Student: What surface of the target does this antibody Fv cover?

The target is a DUF6455 domain-containing protein from Roseibium: MGWIDRMNERAALMGRMLETIDAMDPEQQGHSLARGLRTASGNCMNCKNAEACARWLDEHPEGTGMAPEICLNRTLFASWKKN

The starting Fv is: VH: QVQLQESGPGLVAPSQSLSITCTVSGFLVSHFRVNWVRQPPGKGLEWLGMIGILGKTYYNSALKSRLSISKDNSKSQVFLKMNSLHTDDTARYYCARSNWNTMDYWGQGTTVTVSS VL: DIVLTQSPASLSASVGETVTITCRASGNVDELLAWYQQKQGKSPQLLVYYADDLGDGVPSRFSGSGSGTQYSLKINSLQPDDFGSYYCQHGLLPPTFGGGTKLEIK

Folding the sequences together gives this model.
């Protein structure tokens, strides 16, 4: 898998995660969201659990409240959710 | 290789409805968002709406009462419907893939003319 | 909804010049700002995302900058292929586009 194909795969997993846990909302809290997205993208690119992530996402088609413990972005994404 | 292609009616009478199909390949519509954007002749880009990975829809607030977006994951298709057409709806209609609302791949667009 | 105001609406420049196009947002868009290039008769193409990250295959003579409500696209050493229209777009919900800037050969 080339670097661009891996980037596309990991971007897809990250997007699925954010929608599944309802973390991307129009009323985002005020700090640089772009910097957070860059950090999250880097974590997903380096993640060793992509297959387990995909399986977890497949098991939550209706959504859920929290990312799995294996997700490197669990705490970061939780900070983007509304209180 | 990522591709999107719009297919629409070409010419539609005022007061009728518009239906456009976006057929995609090279990615799953269950993994990416798909947006609809239009461009009237000689004018700028106008975002119409989006369907999310889990099927939630978002619409341009000025057009929301006339728009419906849906998809069929198994057919790799996304659908736009717009009701109560008037001549100002004449435009080139695009579908575009996004992951956060940044549209990285666009279709070629399909022109819809609303004329009596 | 956030309104993006681009300036200038049009501009003429010569090959080899450097130009800057600006995009002002009516509210903070948190650097979720993209730039698109649209050549005559073609679909838009992504140039910049997250305010300053280049899209795949985009030449380094393009650069984006900005934060908060003020953003810019800079094109160094204009090439003949750079003439066309440019649009900014913010990525908050609902996303909106700027009105566009037409870049013409002088």
């Amino acid at each position: 898998m080339g670097w661009i194909d891996r980037m596309n795969e990991r971007a897809a997993l990250m997007g699925r995660m954010l929608e599944t846990i309802d973390a991307m909302d129009p009323e985002q809290q005020g700090h640089s969201l772009a910097r957070g997205l860059r950090t999250a993208s880097g974590n997903c690119m380096n993640c060793k659990n992509a297959e387990a992530c995909a399986r977890w996402l497949d098991e939550h088609p209706e959504g859920t409240g929290m990312a799995p413990e294996i997700c490197l972005n669990r705490t970061l994404f939780a900070s983007w959710k509304k209180n | 290789q990522v591709q999107l292609q719009e297919s629409g009616p070409g010419l539609v009478a005022p007061s009728q409805s518009l239906s456009i199909t976006c057929t995609v390949s090279g990615f799953l519509v269950s993994h990416f968002r798909v947006n609809w954007v239009r461009q009237p002749p000689g004018k700028g880009l106008e975002w119409l709406g989006m369907i999310g990975i889990l099927g939630k829809t978002y619409y341009n607030s000025a057009l929301k009462s006339r728009l419906s977006i849906s998809k069929d994951n198994s057919k790799s298709q996304v659908f736009l419907k717009m009701n109560s057409l008037h001549t100002d709806d004449t435009a080139r209609y695009y579908c575009a893939r996004s992951n956060w609302n940044t549209m990285d791949y666009w279709g070629q667009g399909t022109t819809v003319t609303v004329s009596s | 909804d956030i309104v993006l105001t681009q300036s200038p609406a049009s501009l003429s420049a010569s090959v080899g010049e450097t130009v800057t196009i600006t995009c002002r947002a009516s509210g903070n868009v948190d650097e979720l700002l993209a730039w698109y290039q649209q050549k005559q008769g073609k679909s838009p193409q992504l140039l910049v995302y997250y305010a300053d990250d280049l899209g795949d295959g985009v030449p380094s003579r393009f650069s984006g900058s900005g934060s908060g409500t003020q953003y810019s696209l800079k094109i160094n050493s204009l090439q003949p292929d750079d003439f066309g229209s440019y649009y900014c777009q913010h990525g908050l919900l609902p996303p909106t586009f700027g009105g566009g800037t037409k870049l013409e050969i002088k």

Tutor: It covers two helical stretches and the loop between them, where the target's nonpolar L18, L33, A34 and L37 lie alongside its charged R16, E19 and R38. Numbering is sequential along each chain. All structures and effects on binding here are computed, not measured.

Student: The first trial is heavy-chain R33Q/L54F/S98Q/W100F. R33 and L54 contact target E19, W100 rests on target L18 and L37, and S98 has no steady partner. What happens?

Tutor: Binding is predicted to stay about level, so the starting design remains the template, the best so far. Q33 trades a salt bridge for a hydrogen bond, F54 reaches target T20 and P61 to G63, and F100 moves to target A11 and M14 as the pose shifts. Gains may offset losses.

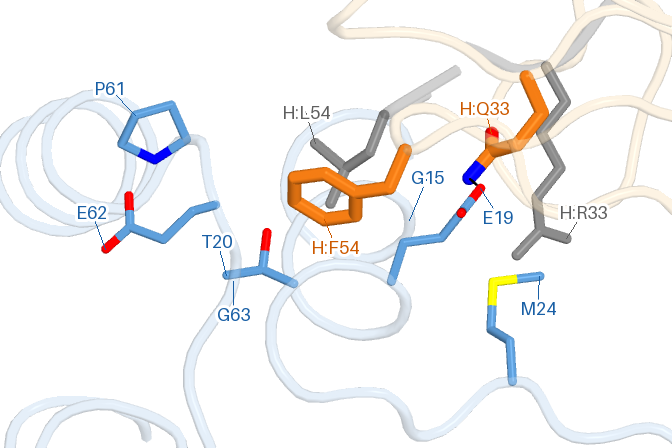
Heavy-chain L54F/R33Q near target E19, T20 and P61, with old side chains gray, new ones orange and target residues blue. Here and below, any dashes link polar atoms that lie close in one sampled model; a bond that most other predictions lack is treated as absent in the text.

Student: And heavy-chain S30Y/F32S/L54V? S30 grazes target R16, F32 lies against target A12, and L54 against target E19.

Tutor: Predicted binding hardly moves, and the template stays. Y30 and S32 make no lasting contact, while V54 keeps leucine's interactions. The F32 ring seems dispensable here.

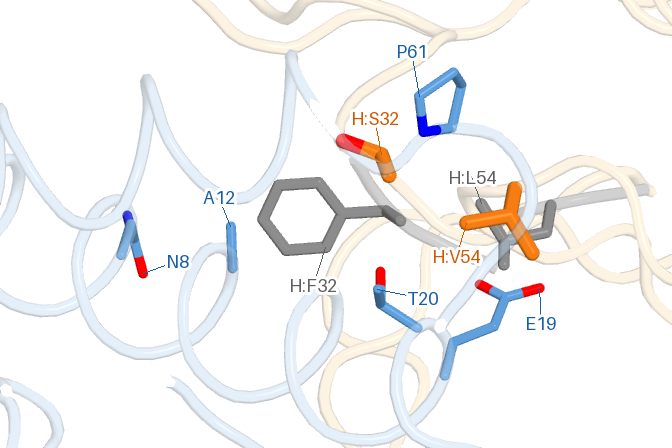
Heavy-chain L54V/F32S near target A12 and E19.

Student: What about heavy-chain R33H with light-chain Y50W/D53S? R33 pairs with target E19, D53 with target R38, and Y50 covers target A34, L37 and R38.

Tutor: This is predicted to diminish binding. The pose shifts, both salt bridges disappear, and W50 leans on target S41 instead. Any of these could contribute.

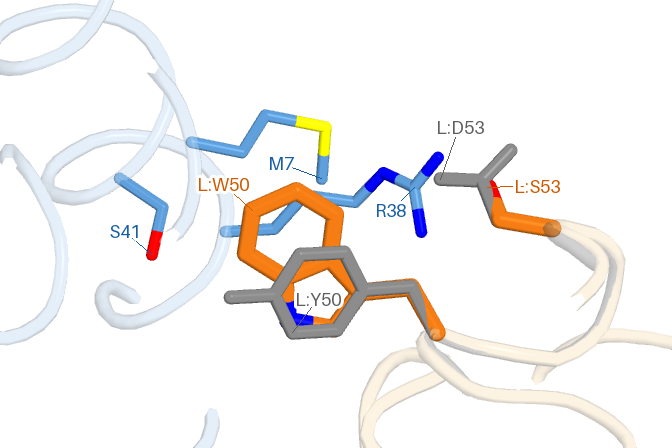
Light-chain Y50W/D53S near target R38 and S41, with the old binder overlaid on the new pose.

Student: How does heavy-chain F32G with light-chain D52L/L93Y fare? The old residues meet target A12, R38 and P26, respectively.

Tutor: No appreciable difference in binding is predicted, so the template stands. The first two contacts vanish, while Y93 adds target E27. Perhaps light-chain D53 suffices to balance target R38's charge.

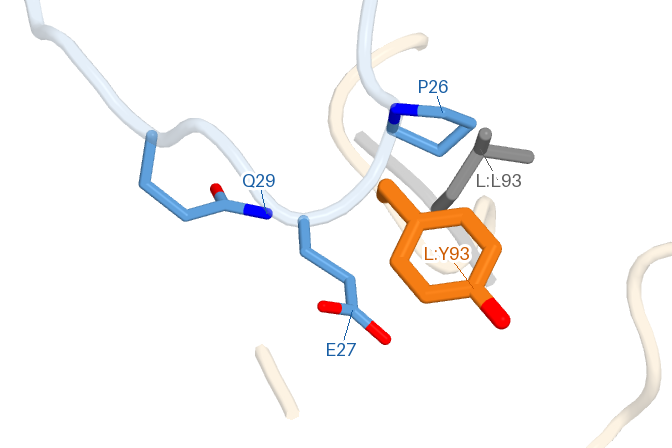
Light-chain L93Y near target P26 and E27.

Student: Consider heavy-chain W100L with light-chain E31H/L32M. W100, in CDR-H3, touches target L18 and L37; E31 skims target S32, A34 and R38; L32 meets target L33 and A34.

Tutor: Together they are predicted to boost binding, and this becomes the template. L100 contacts target M24, M32 takes over target L37, and light-chain H31 stays peripheral. Flexible aliphatic side chains may suit this nonpolar patch better than a bulky ring, though no change is isolated.

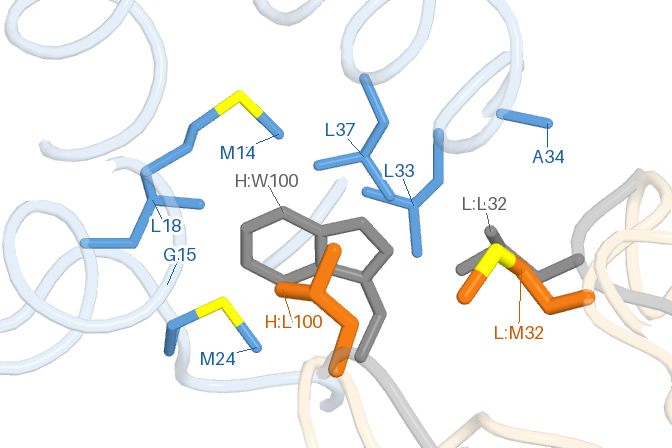
Heavy-chain W100L and light-chain L32M near target L18, M24 and L37.

Student: Next is heavy-chain R33D/N101S with light-chain G91L/L93I. R33 has its salt bridge to target E19, L93 brushes target E27, and the others lack steady contacts.

Tutor: The set is predicted to boost binding and is carried forward. Surprisingly, D33 puts a negative charge beside target E19, which should repel it. Heavy-chain L100 gains target G15 and L18, so better nonpolar packing may outweigh that cost.

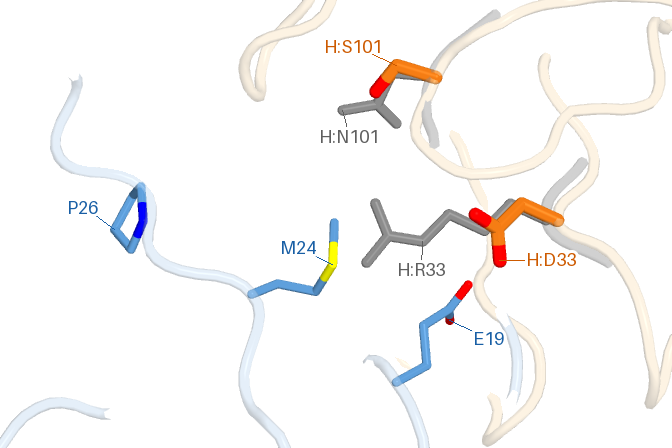
Heavy-chain R33D/N101S near target E19, M24 and P26.

Student: What of heavy-chain L100F with light-chain H31E/L92Y? L100 now sits against target G15, L18 and M24, while the other two graze target A34 and L33.

Tutor: Those changes are predicted to diminish binding. Yet F100 adds target M14 and L37, E31 forms a salt bridge with target R38, and Y92 meets target Q29 and L33. The contacts don't explain the result.

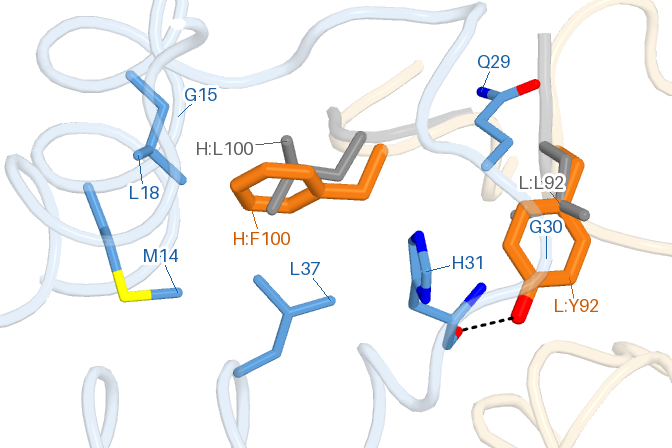
Heavy-chain L100F and light-chain L92Y near target M14, L18 and Q29.

Student: And heavy-chain H31F/L100Y with light-chain M32L? Heavy-chain H31 hydrogen-bonds to target R16, L100 occupies the nonpolar patch, and M32 touches target A34 and L37.

Tutor: That is predicted to diminish binding greatly. No reliable pose emerges, so the new contacts are unknown. Losing the hydrogen bond or crowding the patch with tyrosine are only possibilities.

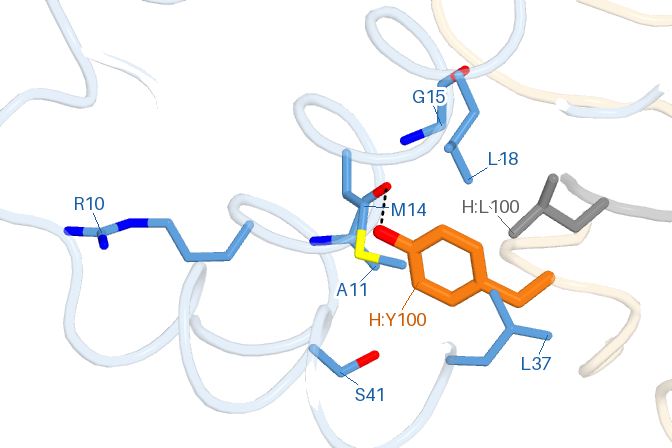
Heavy-chain L100Y with target M14, G15 and L18.

Student: Take heavy-chain I53R with light-chain G27K/N28L/Y50L. I53 lies along target R16 and E19, Y50 has a backbone hydrogen bond to target R38, and the others have no steady partner.

Tutor: Predicted binding diminishes sharply, although R53 gains a salt bridge to target E19 and L50 keeps the backbone bond. Contacts with target N8 and E62 disappear elsewhere, suggesting that the new pairing comes with a poorer overall fit.

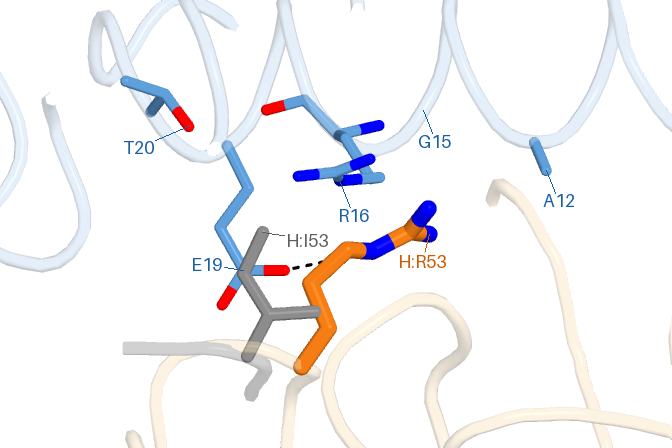
Heavy-chain I53R near target G15, R16 and E19.

Student: What follows from heavy-chain S30T/L100P with light-chain D30E/D56T? S30 skims target R16, L100 covers its patch, and D30 and D56 hydrogen-bond to target S32 and N8.

Tutor: This trial is predicted to diminish binding. In a shifted pose, P100 loses target L18 and M24, E30 bonds to target H31, and T56 touches target I4. Proline may be too short or rigid for the patch.

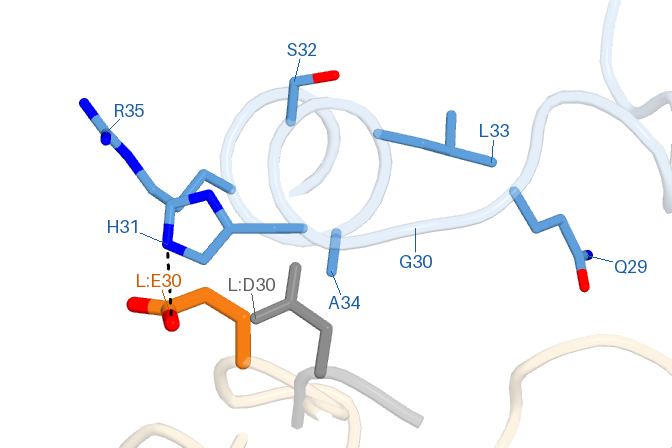
Light-chain D30E near target H31, S32 and R35.

Student: How about heavy-chain T102I/D104V with light-chain D56V? Only D56 has a steady contact, its hydrogen bond to target N8.

Tutor: These are predicted to boost binding, and they enter the template. None of the new residues steadily touches the target, but light-chain Y50 gains packing against target R38. The effect may be indirect, through loop positioning.

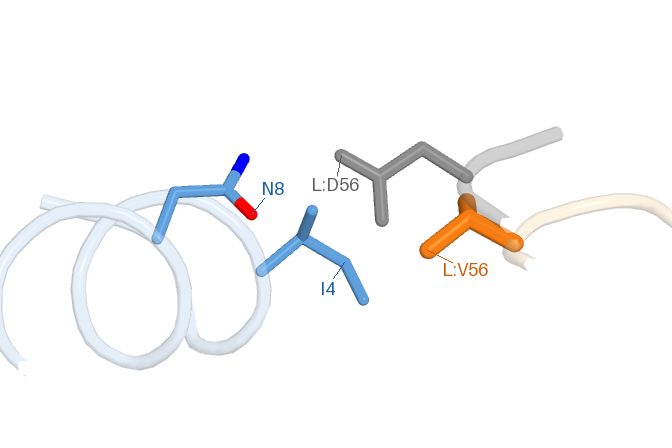
Light-chain D56V near target I4 and N8.

Student: Then heavy-chain D33N with light-chain Y50F/D52L? D33 sits beside target E19, Y50 covers target A34, L37 and R38, and D52 pairs with that arginine.

Tutor: The combination is predicted to diminish binding severely. N33 gains a hydrogen bond to target E19, but F50 packs only against target L37, and salt bridges from D52 and heavy-chain K56 are lost. D52L is tolerated in an earlier set, so loosening both light-chain grips on target R38 together may be the problem.

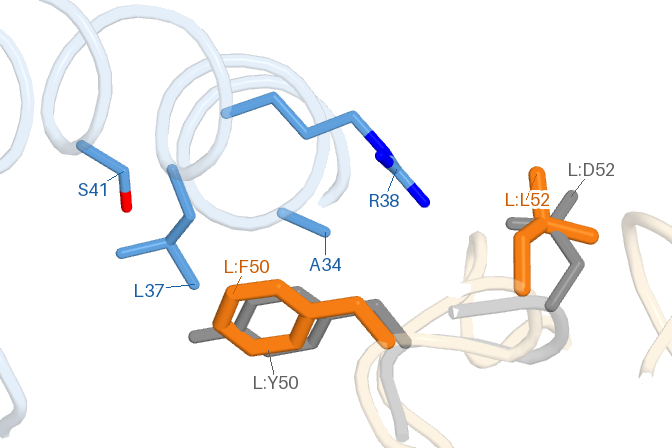
Light-chain Y50F/D52L near target A34, L37 and R38.

Student: What about heavy-chain L100F with light-chain M32L/I93R? L100 holds its patch, M32 spans target L33, A34 and L37, and I93 meets target M24 and P26.

Tutor: Diminished binding is predicted. F100 spreads further and R93 pairs with target E19, but L32 loses target L37, and heavy-chain K56 loses target D25. The larger residues may displace useful contacts.

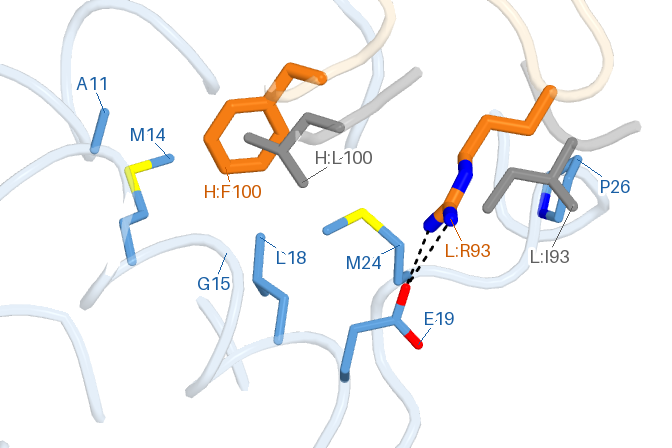
Heavy-chain L100F and light-chain I93R near target L18, E19 and M24.

Student: And heavy-chain L100F with light-chain D30N/L92M? L100 starts on the same patch, D30 hydrogen-bonds to target S32, and L92 brushes target L33.

Tutor: Here predicted binding diminishes steeply. F100 gains target M14 and L37 but loses M24, N30 drops the hydrogen bond, and M92 meets target Q29. Heavy-chain K56 and N99 also lose their polar links, which new packing apparently cannot replace.

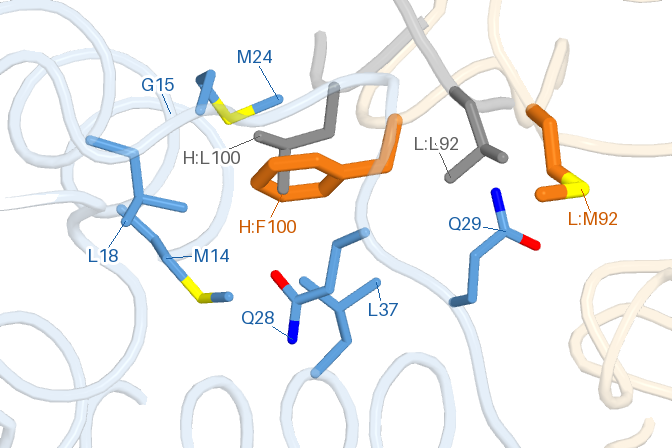
Heavy-chain L100F and light-chain L92M near target L18, M24 and Q29.

Student: How does heavy-chain D33R/I102L with light-chain I93R do? D33 neighbors target E19, I102 has no steady contact, and I93 rests on target M24 and P26.

Tutor: It is predicted to diminish binding, despite restoring the salt bridge to target E19. R93 loses target M24, and heavy-chain K56 again loses target D25. Two added arginines may unsettle the fit against this target loop.

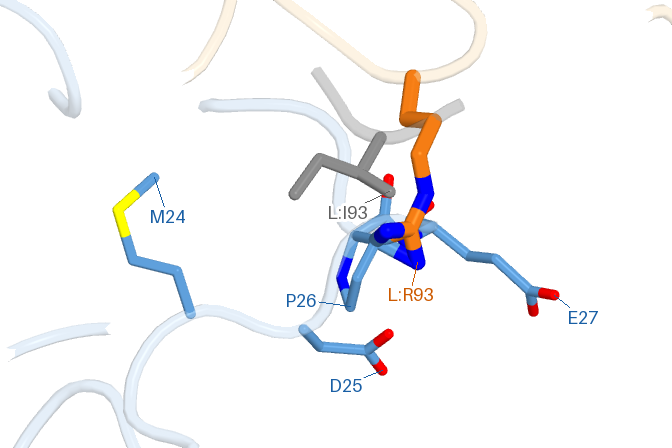
Light-chain I93R near target M24, D25 and P26.

Student: And heavy-chain F32E/I53D with light-chain P94I? F32 touches target A12, I53 lies along target R16 and E19, and P94 has no lasting contact.

Tutor: They are predicted to diminish binding greatly. The pose shifts, and although I94 reaches target P26, E32 only grazes target A12 and heavy-chain D53 brings like charge near target E19. Repulsion and lost packing are plausible causes.

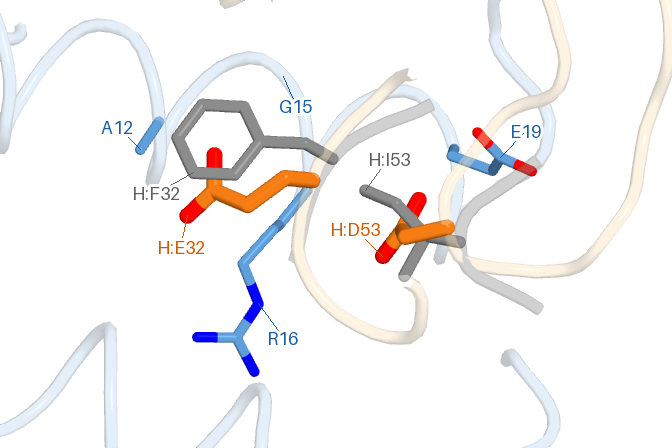
Heavy-chain I53D/F32E near target A12, R16 and E19.

Student: Which design comes out best?

Tutor: The one carrying heavy-chain R33D/W100L/N101S/T102I/D104V and light-chain E31H/L32M/D56V/G91L/L93I. Together these are predicted to boost binding greatly over the start, with a confidently modelled interface.

Its sequence is: VH: QVQLQESGPGLVAPSQSLSITCTVSGFLVSHFDVNWVRQPPGKGLEWLGMIGILGKTYYNSALKSRLSISKDNSKSQVFLKMNSLHTDDTARYYCARSNLSIMVYWGQGTTVTVSS VL: DIVLTQSPASLSASVGETVTITCRASGNVDHMLAWYQQKQGKSPQLLVYYADDLGVGVPSRFSGSGSGTQYSLKINSLQPDDFGSYYCQHLLIPPTFGGGTKLEIK

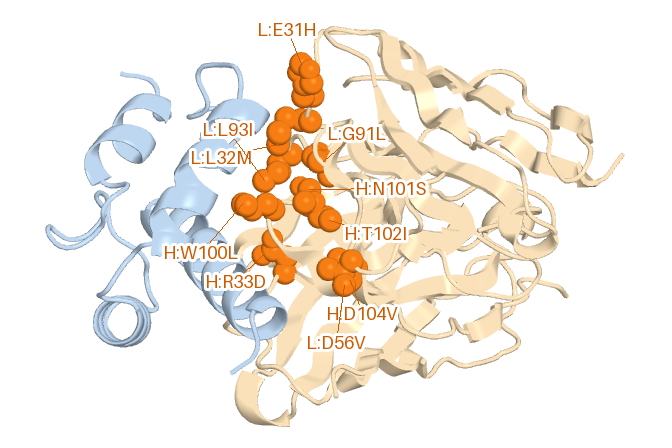
The whole final complex, with the target pale blue, the binder pale orange and side chains that differ from the start as orange spheres.

Student: So what does this target want from a binder?

Tutor: The changes come in groups, so individual preferences are inferences. The predictions favor medium-sized nonpolar side chains: heavy-chain L100 on target G15, L18 and M24, heavy-chain I53 along target R16 and E19, light-chain M32 on target L33, A34 and L37, and light-chain I93 on target M24 and P26.

Around these, they favor light-chain Y50 and the acidic D52 and D53 at target R38, a salt bridge from heavy-chain K56 to target D25, and hydrogen bonds from heavy-chain N99 and light-chain D30 to target A11 and S32.

They disfavor sets that put an aromatic residue or proline at heavy-chain 100, add charge at heavy-chain 53 or arginine at light-chain 93, or replace light-chain Y50. Avoid trading this overall fit for a salt bridge to target E19, since every set that adds one is predicted to diminish binding.